# A nanobody against a Rhodococcus substrate-binding protein

The nanobody covers a patch of helices and neighbouring loops on an ABC transporter substrate-binding protein from Rhodococcus. Acidic side chains lie at one end, with nonpolar residues and exposed backbone further along. All structures and binding outcomes here are computed predictions, and none comes from an experiment.

The target, possibly a single domain of the protein: MDEKRQHATYDKLSAIAPTVGPPPGLSTAYGTTVEQQTELVAKALGKEAEGKALLSGLDAKFDAAIAANPSFAGKTAAVGAYSIDGYGAYVPGDARADFMTRLGFTIPTAITEKATGNFYIPVANENLNLFDADLTVLLPIFLDSSAFANDPLLRAIPSAQEGHLLILDDPALVNAFSSGSVPGLTYAIDNAVPKFASTLVA

The starting nanobody: EVQLVESGGGQVETGGSLRLSCQASGSISSIYFMAWFRQRPGKEREFVATIIARTGTTTYGSSVKGRFTISRDNAKSTVYLQMNSLKPEDTAVYYCYANGYYGTSWGQGTQVTVSS

Here is the predicted structure of the unmutated complex.
Amino acid sequence: MDEKRQHATYDKLSAIAPTVGPPPGLSTAYGTTVEQQTELVAKALGKEAEGKALLSGLDAKFDAAIAANPSFAGKTAAVGAYSIDGYGAYVPGDARADFMTRLGFTIPTAITEKATGNFYIPVANENLNLFDADLTVLLPIFLDSSAFANDPLLRAIPSAQEGHLLILDDPALVNAFSSGSVPGLTYAIDNAVPKFASTLVA
Amino acid sequence: EVQLVESGGGQVETGGSLRLSCQASGSISSIYFMAWFRQRPGKEREFVATIIARTGTTTYGSSVKGRFTISRDNAKSTVYLQMNSLKPEDTAVYYCYANGYYGTSWGQGTQVTVSS
Repeated sequence: MDEKRQHATYDKLSAIAPTVGPPPGLSTAYGTTVEQQTELVAKALGKEAEGKALLSGLDAKFDAAIAANPSFAGKTAAVGAYSIDGYGAYVPGDARADFMTRLGFTIPTAITEKATGNFYIPVANENLNLFDADLTVLLPIFLDSSAFANDPLLRAIPSAQEGHLLILDDPALVNAFSSGSVPGLTYAIDNAVPKFASTLVA
Repeated sequence: EVQLVESGGGQVETGGSLRLSCQASGSISSIYFMAWFRQRPGKEREFVATIIARTGTTTYGSSVKGRFTISRDNAKSTVYLQMNSLKPEDTAVYYCYANGYYGTSWGQGTQVTVSS
């Protein structure tokens, strides 16, 4: 249902302005980006100037984060989750992957090569090396991080052994990072980006 | 999608200058920032300079600050790296980089060789 609507919306928007996929954490009829969704809501409310101001403020936050963290540019970042279905990786088109690329990271080719039109791919326990990157970020989905934080298979991947594995386990931060909204992304810039920076250099 | 074409590399003596150019094409309105990186012989690729598309704010690596200047010409969709007071340790392949809404792009690189 939501996947079929998101796929159809993605195809339409890709013909007009190529997008990387729908924003996660926000259920939209059309699976649009934060920019497109904000503009759509603002237009529906007759508040286009306010919508543009919100997007401009978000861009200013990202630009400041980039300027403060030039070392992100050109580094790889793998972003994934652990849920009742096990591990999975976010791919371009998911807000969490797109957040990382907006900061100047690249999603590892090993992950993007496995994308088949989905924005989330399952990762089997024998394939956890897919998460190896300059920075690895994992978040719990609807469970406590203790379900996976000390998993020996996860801890064996090279980025974990190097101290470059970040588990985002604060529920407010997980929700903000996953939200695909201007307030959520603003909170994630203020609270997750410093963690990315400190983890990348550990 | 953004394509990047570098030019301006070559040989120069110590103390000399070169200007690198990087012309962007495609979805250029989607670019968040552009940057220059370099890869010196036997080293990892390293950051040289950034320019934020929205504001023109620039940032430099410590080894090049004061000697290199990143700039842009929006009418030509081109970013420049002016390299002054060149040293033999600046010898590298220089790469243009763009980060944008649709992902990241790298140029193919241009060789800069600084002779003693």

Numbering runs sequentially along each chain, not by an antibody scheme. Residues belong to the nanobody unless marked as the target's. Each candidate is built from, and compared with, the working design, meaning the best one so far.

## The CDR loops across the helices

What happens when Phe33 goes to Tyr and Ile52 to Phe?

Computed binding goes down sharply. In the starting design, Phe33 in CDR1 rests against the target's Ile66, Ala73 and Gly104, while Ile52 in CDR2 meets its Asp63 and Ile66. Both swaps add bulk near the same isoleucine, but the candidate has no reliable pose to show whether that matters.

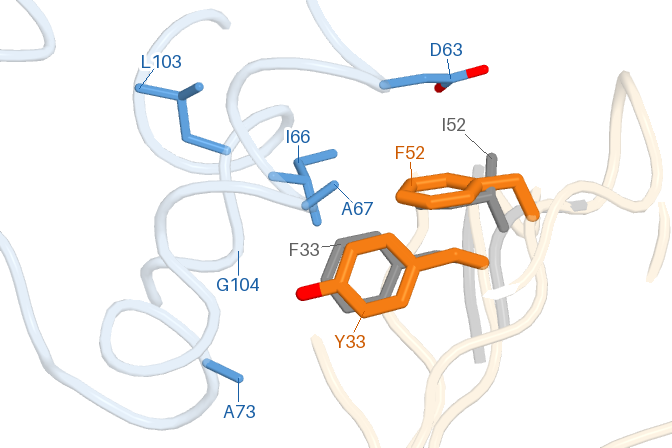
Phe33 to Tyr and Ile52 to Phe near the target's Asp63, Ile66 and Ala73, with old side chains gray, new ones orange and target residues blue. The close-ups each come from a single predicted structure, whose polar contacts are dashed; some don't hold up in repeat predictions, and the text doesn't count them.

How does the design fare with Tyr32 to Asp and Tyr102 to Phe?

The predicted loss is large, and the placement becomes uncertain. Tyr32 in CDR1 lies against the target's Arg102, whereas Tyr102 in CDR3 has no steady partner. Aspartate could in principle pair with arginine, but it may be a poor substitute for a broad ring.

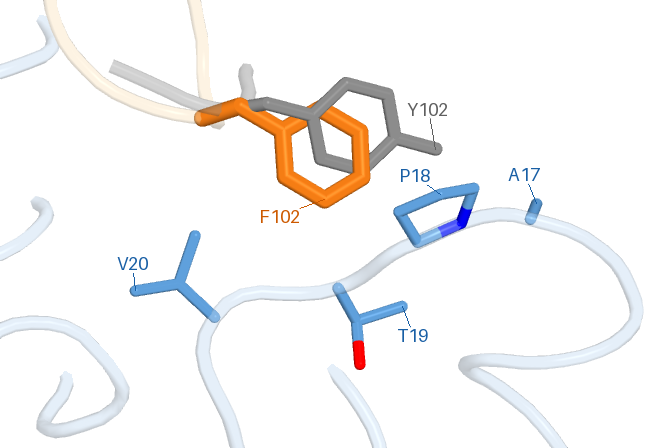
Tyr102 to Phe, overlaid on the earlier pose, with the target's Ala17, Pro18, Thr19 and Val20.

What does Thr104 to Asn do on its own?

Predicted binding is essentially unchanged, so the working design stays. Both side chains hydrogen-bond from CDR3 to the target's Thr106, although the pose shifts. Another small polar residue can apparently do this job.

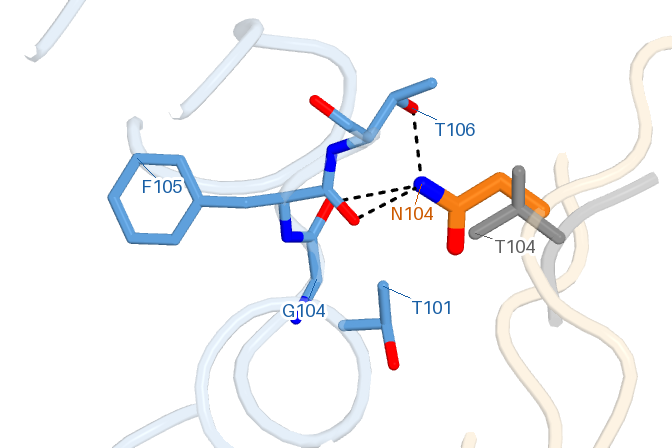
Thr104 to Asn beside the target's Gly104, Phe105 and Thr106.

What follows from swapping Arg54 to Tyr?

The candidate scores far below the working design. Arg54 in CDR2 lies along the target's Asp59 and forms a salt bridge with its Asp63. Tyrosine cannot supply that charge pairing, and no dependable pose remains. As a lone swap, this shows that the arginine matters to the prediction.

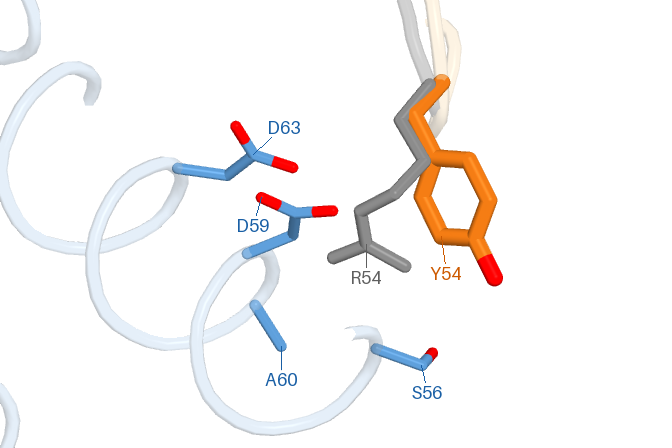
Arg54 to Tyr, overlaid on the earlier pose, near the target's Asp59 and Asp63.

How does Phe33 to Tyr combine with Tyr101 to Arg?

Predicted binding is reduced. Tyr33 keeps the contact with the target's Ile66 but loses those with its Ala73 and Gly104. In CDR3, Tyr101 leans on the target's Thr33, while Arg101 only grazes its Thr33, Glu35 and Thr101. Packing thins at both positions, so either could be responsible.

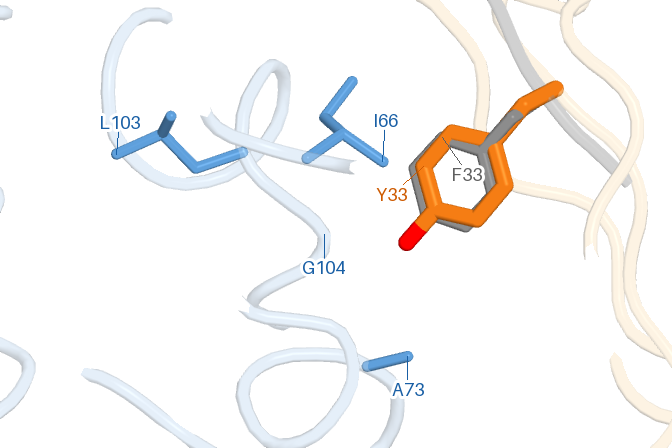
Phe33 to Tyr among the target's Ile66, Ala73, Leu103 and Gly104.

What is the effect of Ile52 to Tyr with Arg54 to Asn?

Computed binding falls steeply, and the model cannot settle on a pose. Both original residues touch the target's Asp63. Asparagine is short and neutral, so losing the salt bridge is a plausible cause, though the larger, more polar residue at 52 may contribute.

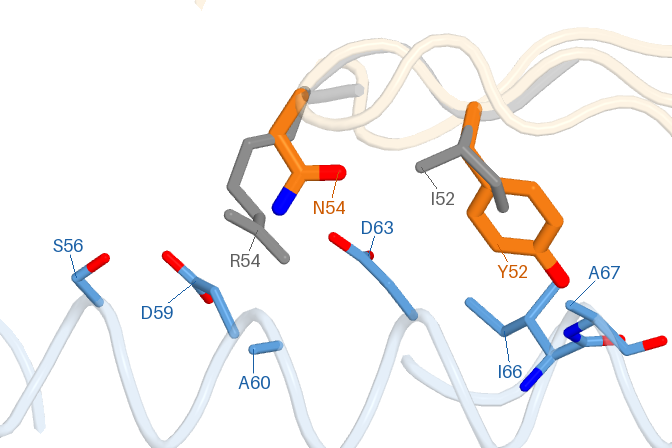
Ile52 to Tyr and Arg54 to Asn, overlaid on the earlier pose, near the target's Asp59, Asp63 and Ile66.

Where do Tyr32 to Trp and Arg54 to Asp lead?

They bring a large predicted loss, with no trustworthy placement. Aspartate would face the target's Asp59 and Asp63, probably turning attraction into repulsion. That leaves open whether tryptophan could replace tyrosine against the target's Arg102.

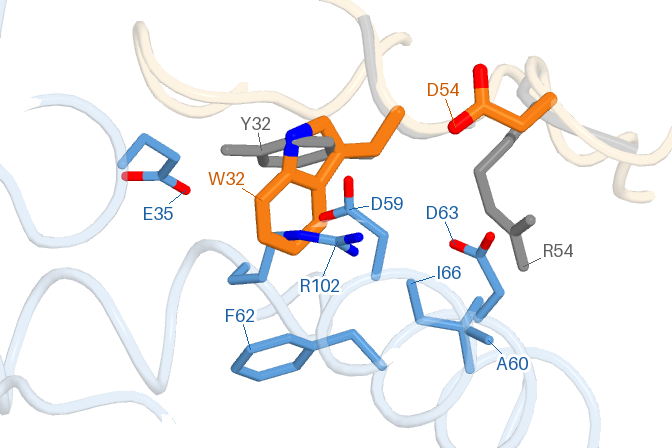
Tyr32 to Trp and Arg54 to Asp, overlaid on the earlier pose, with the target's Asp59, Asp63 and Arg102.

## CDR3, CDR1 and the target's loops

What comes of Asn99 to Ile together with Tyr101 to Leu?

This pair scores far below the working design and has no clear pose. Asn99 in CDR3 hydrogen-bonds to the backbone of the target's Thr101 and sits against its Gly104. An isoleucine side chain cannot make that bond, which may explain the result, although the ring that meets the target's Thr33 is removed too.

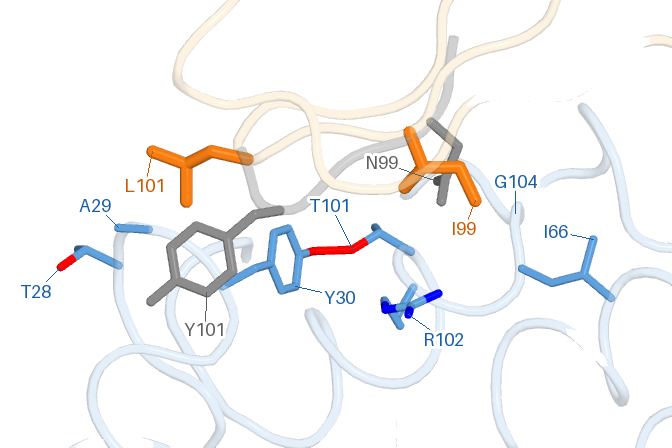
Asn99 to Ile and Tyr101 to Leu, with the target's Tyr30, Thr101 and Gly104.

And if Phe33 goes to Tyr while Tyr101 goes to Trp?

Predicted binding is greatly reduced. One swap adds a hydroxyl near the target's Ile66, and the other enlarges the ring that meets its Thr33. Tyr33 keeps a pose alongside Arg101 but not here, which casts some suspicion on tryptophan without isolating it.

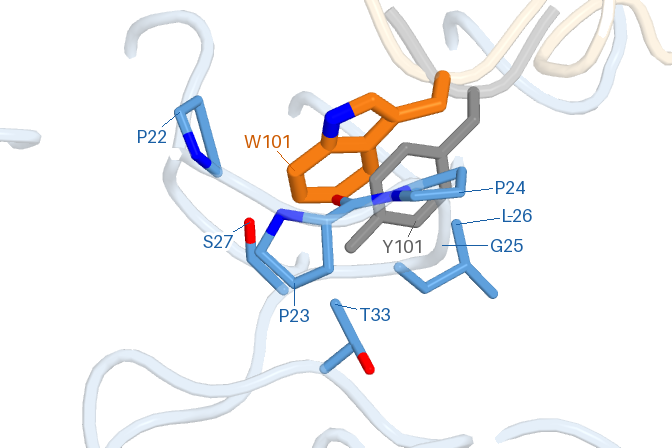
Tyr101 to Trp near the target's Pro24, Leu26 and Thr33.

What happens with Tyr97 to Phe and Tyr101 to Phe?

Computed binding goes up, and this candidate becomes the working design. Tyr97 in CDR3 touches the target's Ala73 and hydrogen-bonds to the backbone of its Gly104. Phe97 gives up that bond but packs against the target's Ala73 and Gly74, while Phe101 has no steady contact. A plain ring may suit those small loop residues, though the two swaps cannot be credited separately.

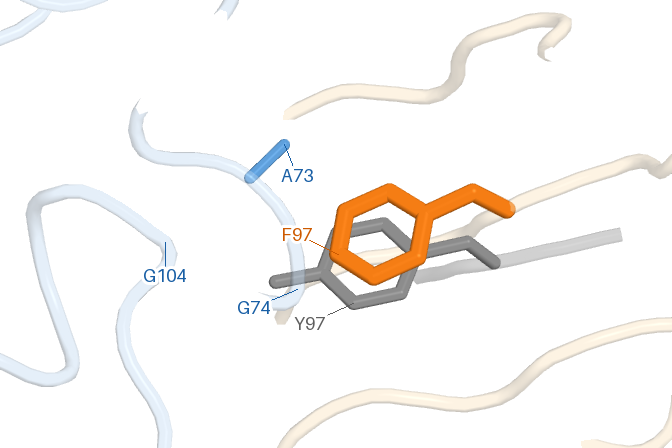
Tyr97 to Phe beside the target's Ala73, Gly74 and Gly104.

How do Phe33 to Ile and Thr104 to Ser fare?

The predicted loss is severe, and no pose is convincing. Isoleucine is nonpolar but may lack the ring's reach across the target's Ile66, Ala73 and Gly104. Serine keeps a hydroxyl for the target's Thr106 but drops a methyl group that could help with packing.

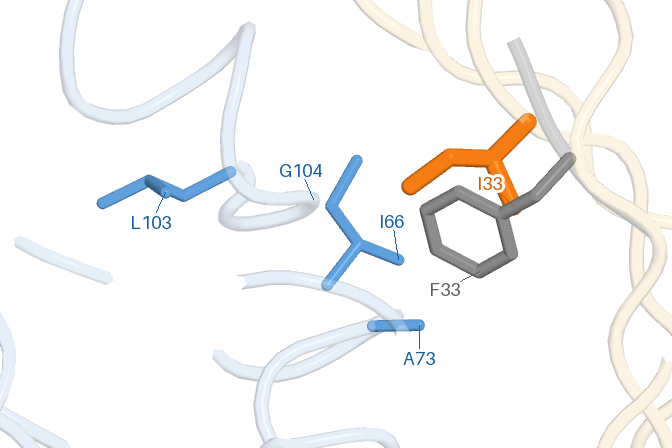
Phe33 to Ile among the target's Ile66, Ala73, Leu103 and Gly104.

What about Tyr32 to Asp with Thr104 to Phe?

The candidate scores well below the working design, with a large drop and an uncertain pose. It removes the ring against the target's Arg102 and the hydroxyl that can bond to its Thr106. Both candidates with Asp32 do badly, but each carries a second swap.

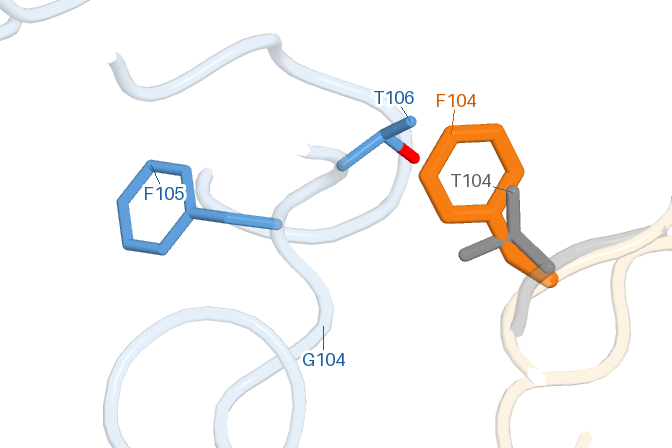
Thr104 to Phe, overlaid on the earlier pose, by the target's Gly104, Phe105 and Thr106.

What results from Phe33 to Tyr with Phe101 to Asp?

Predicted binding is improved, and both swaps join the working design. Tyr33 touches only the target's Ile66, where Phe33 also reaches its Ala73 and Gly104. Neither residue at 101 has a steady partner. The contacts do not explain the gain, and Tyr33 also appears in earlier candidates that lose ground.

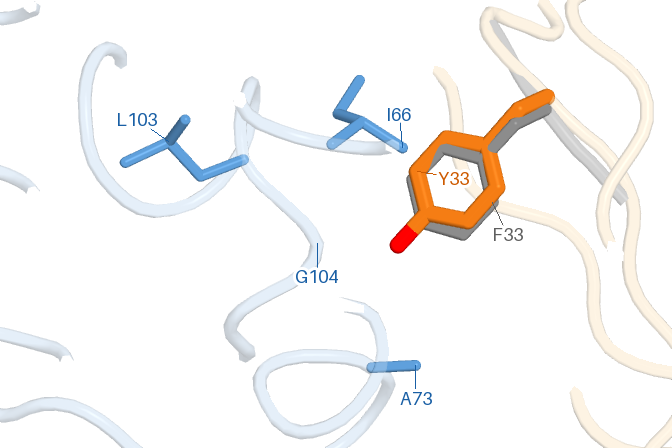
Phe33 to Tyr with the target's Ile66, Ala73, Leu103 and Gly104.

## The helix face and its flanking contacts

What do Ile52 to Leu and Thr104 to Ser do together?

Computed binding goes down. Leu52 keeps the contact with the target's Asp63 but loses its Ile66. Thr104 packs against the target's Gly104 and bonds to its Thr106, whereas Ser104 only brushes that loop. Even these conservative swaps seem to loosen the fit.

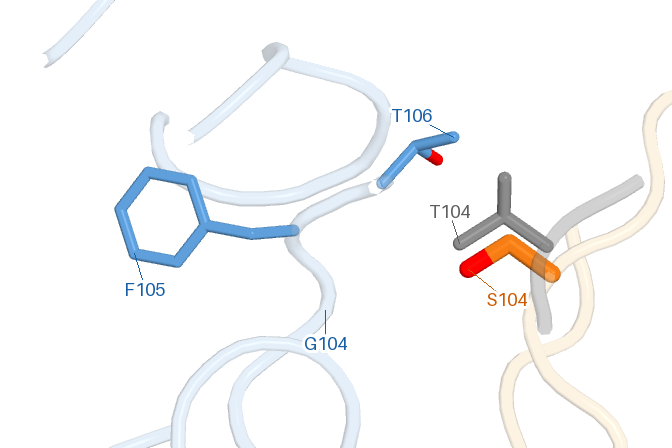
Thr104 to Ser beside the target's Gly104, Phe105 and Thr106.

How does CDR1 respond to Tyr32 to Trp and Tyr33 to Leu?

There is a large predicted loss, with no reliable pose. The ring against the target's Arg102 grows, and the one against its Ile66 disappears. Leucine and isoleucine at 33 both accompany steep losses, suggesting a preference for an aromatic residue, though neither is tested alone.

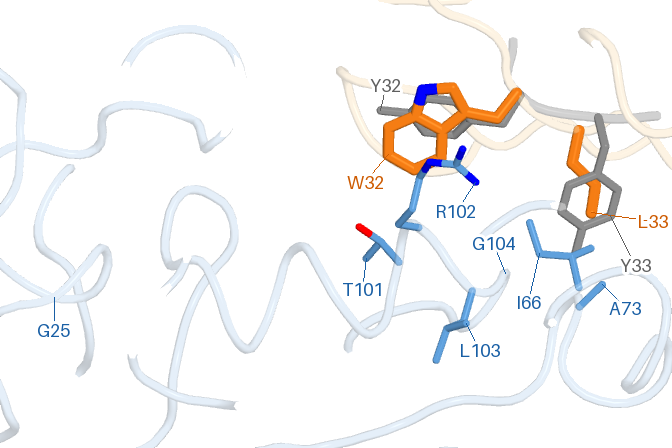
Tyr32 to Trp and Tyr33 to Leu near the target's Ile66, Ala73 and Arg102.

What does Ile52 to Phe do by itself?

It yields a predicted gain and is carried into the working design. Phe52 keeps the contacts with the target's Asp63 and Ile66 and adds its Ala67, so the ring probably covers more of the helix. Tyr33 and Phe52 together do badly in the first candidate, which differs from this one only at 97 and 101. Their effect evidently depends on the surrounding sequence.

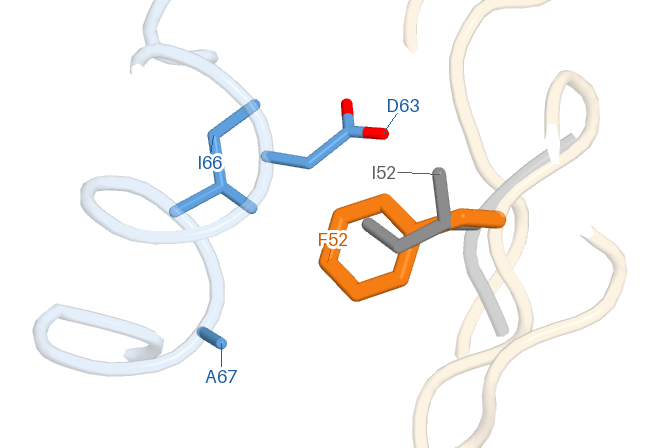
Ile52 to Phe against the target's Asp63, Ile66 and Ala67.

What is the outcome of Tyr32 to Leu with Arg54 to Gly?

Predicted binding is sharply reduced, and the placement is unresolved. Arg54 now lies along the target's Asp59 and Ala60 while bridging to its Asp63, and glycine has no side chain to do either. Losing the ring against the target's Arg102 may add to the cost.

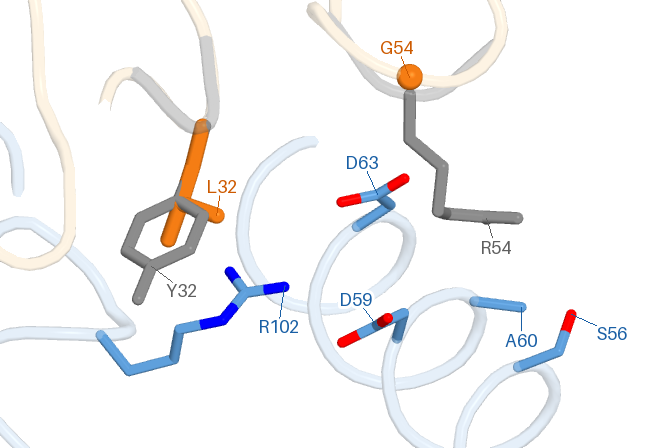
Arg54 to Gly and Tyr32 to Leu, overlaid on the earlier pose, with the target's Asp59, Ala60, Asp63 and Arg102.

How do Arg54 to Lys and Thr104 to Lys turn out?

This candidate scores far below the working design and lacks a dependable pose. Lysine keeps the positive charge facing the target's Asp63, but not arginine's flat, multiply bonding tip. At 104, a long charged chain replaces a compact partner for the target's Thr106. Either mismatch could account for the loss.

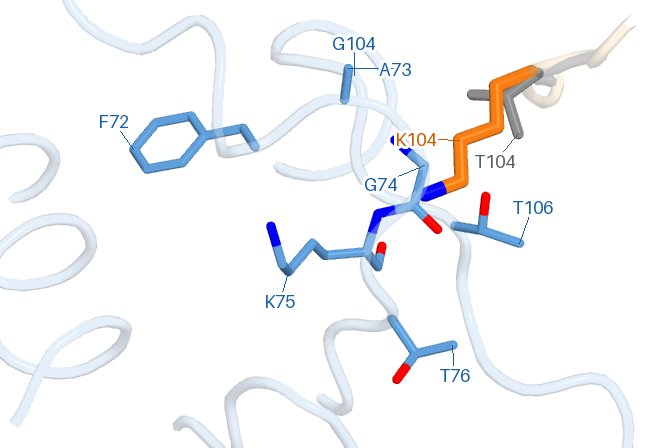
Thr104 to Lys, overlaid on the earlier pose, near the target's Lys75, Gly104 and Thr106.

## The whole interface

The best design carries Phe33 to Tyr, Ile52 to Phe, Tyr97 to Phe and Tyr101 to Asp. It scores far above the start in computed binding, with a confidently modelled interface.

Its sequence: EVQLVESGGGQVETGGSLRLSCQASGSISSIYYMAWFRQRPGKEREFVATIFARTGTTTYGSSVKGRFTISRDNAKSTVYLQMNSLKPEDTAVYYCFANGDYGTSWGQGTQVTVSS

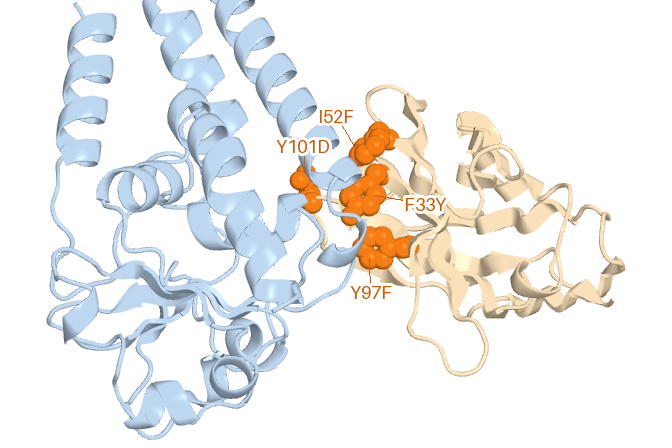
The final complex, with the target pale blue, the nanobody pale orange and side chains that differ from the start as orange spheres.

Along the target's helix, the predictions favor Arg54 for the salt bridge to its Asp63 and aromatic rings at 33 and 52 over its Ile66. Phe52 is the only gain traced to a single swap, and it comes with Phe97 and Asp101 already in place. Phe97 covers the target's Ala73 and Gly74. The framework residues Phe37, Phe47 and Trp106, never varied, extend the packing over the target's Pro70, Ala73 and Gly74.

Around the target's residues 101 to 106, the predictions favor keeping Tyr32 against its Arg102, Asn99 for the backbone bond, and a compact polar residue, threonine or asparagine, at 104. Position 101 of the nanobody needs no steady contact.

The clearest thing to avoid is replacing Arg54, since every candidate that does so suffers a large predicted loss. On the weaker evidence of paired swaps, the predictions also argue against replacing Tyr32 or Asn99, putting an aliphatic residue at 33, or using serine or a large side chain at 104.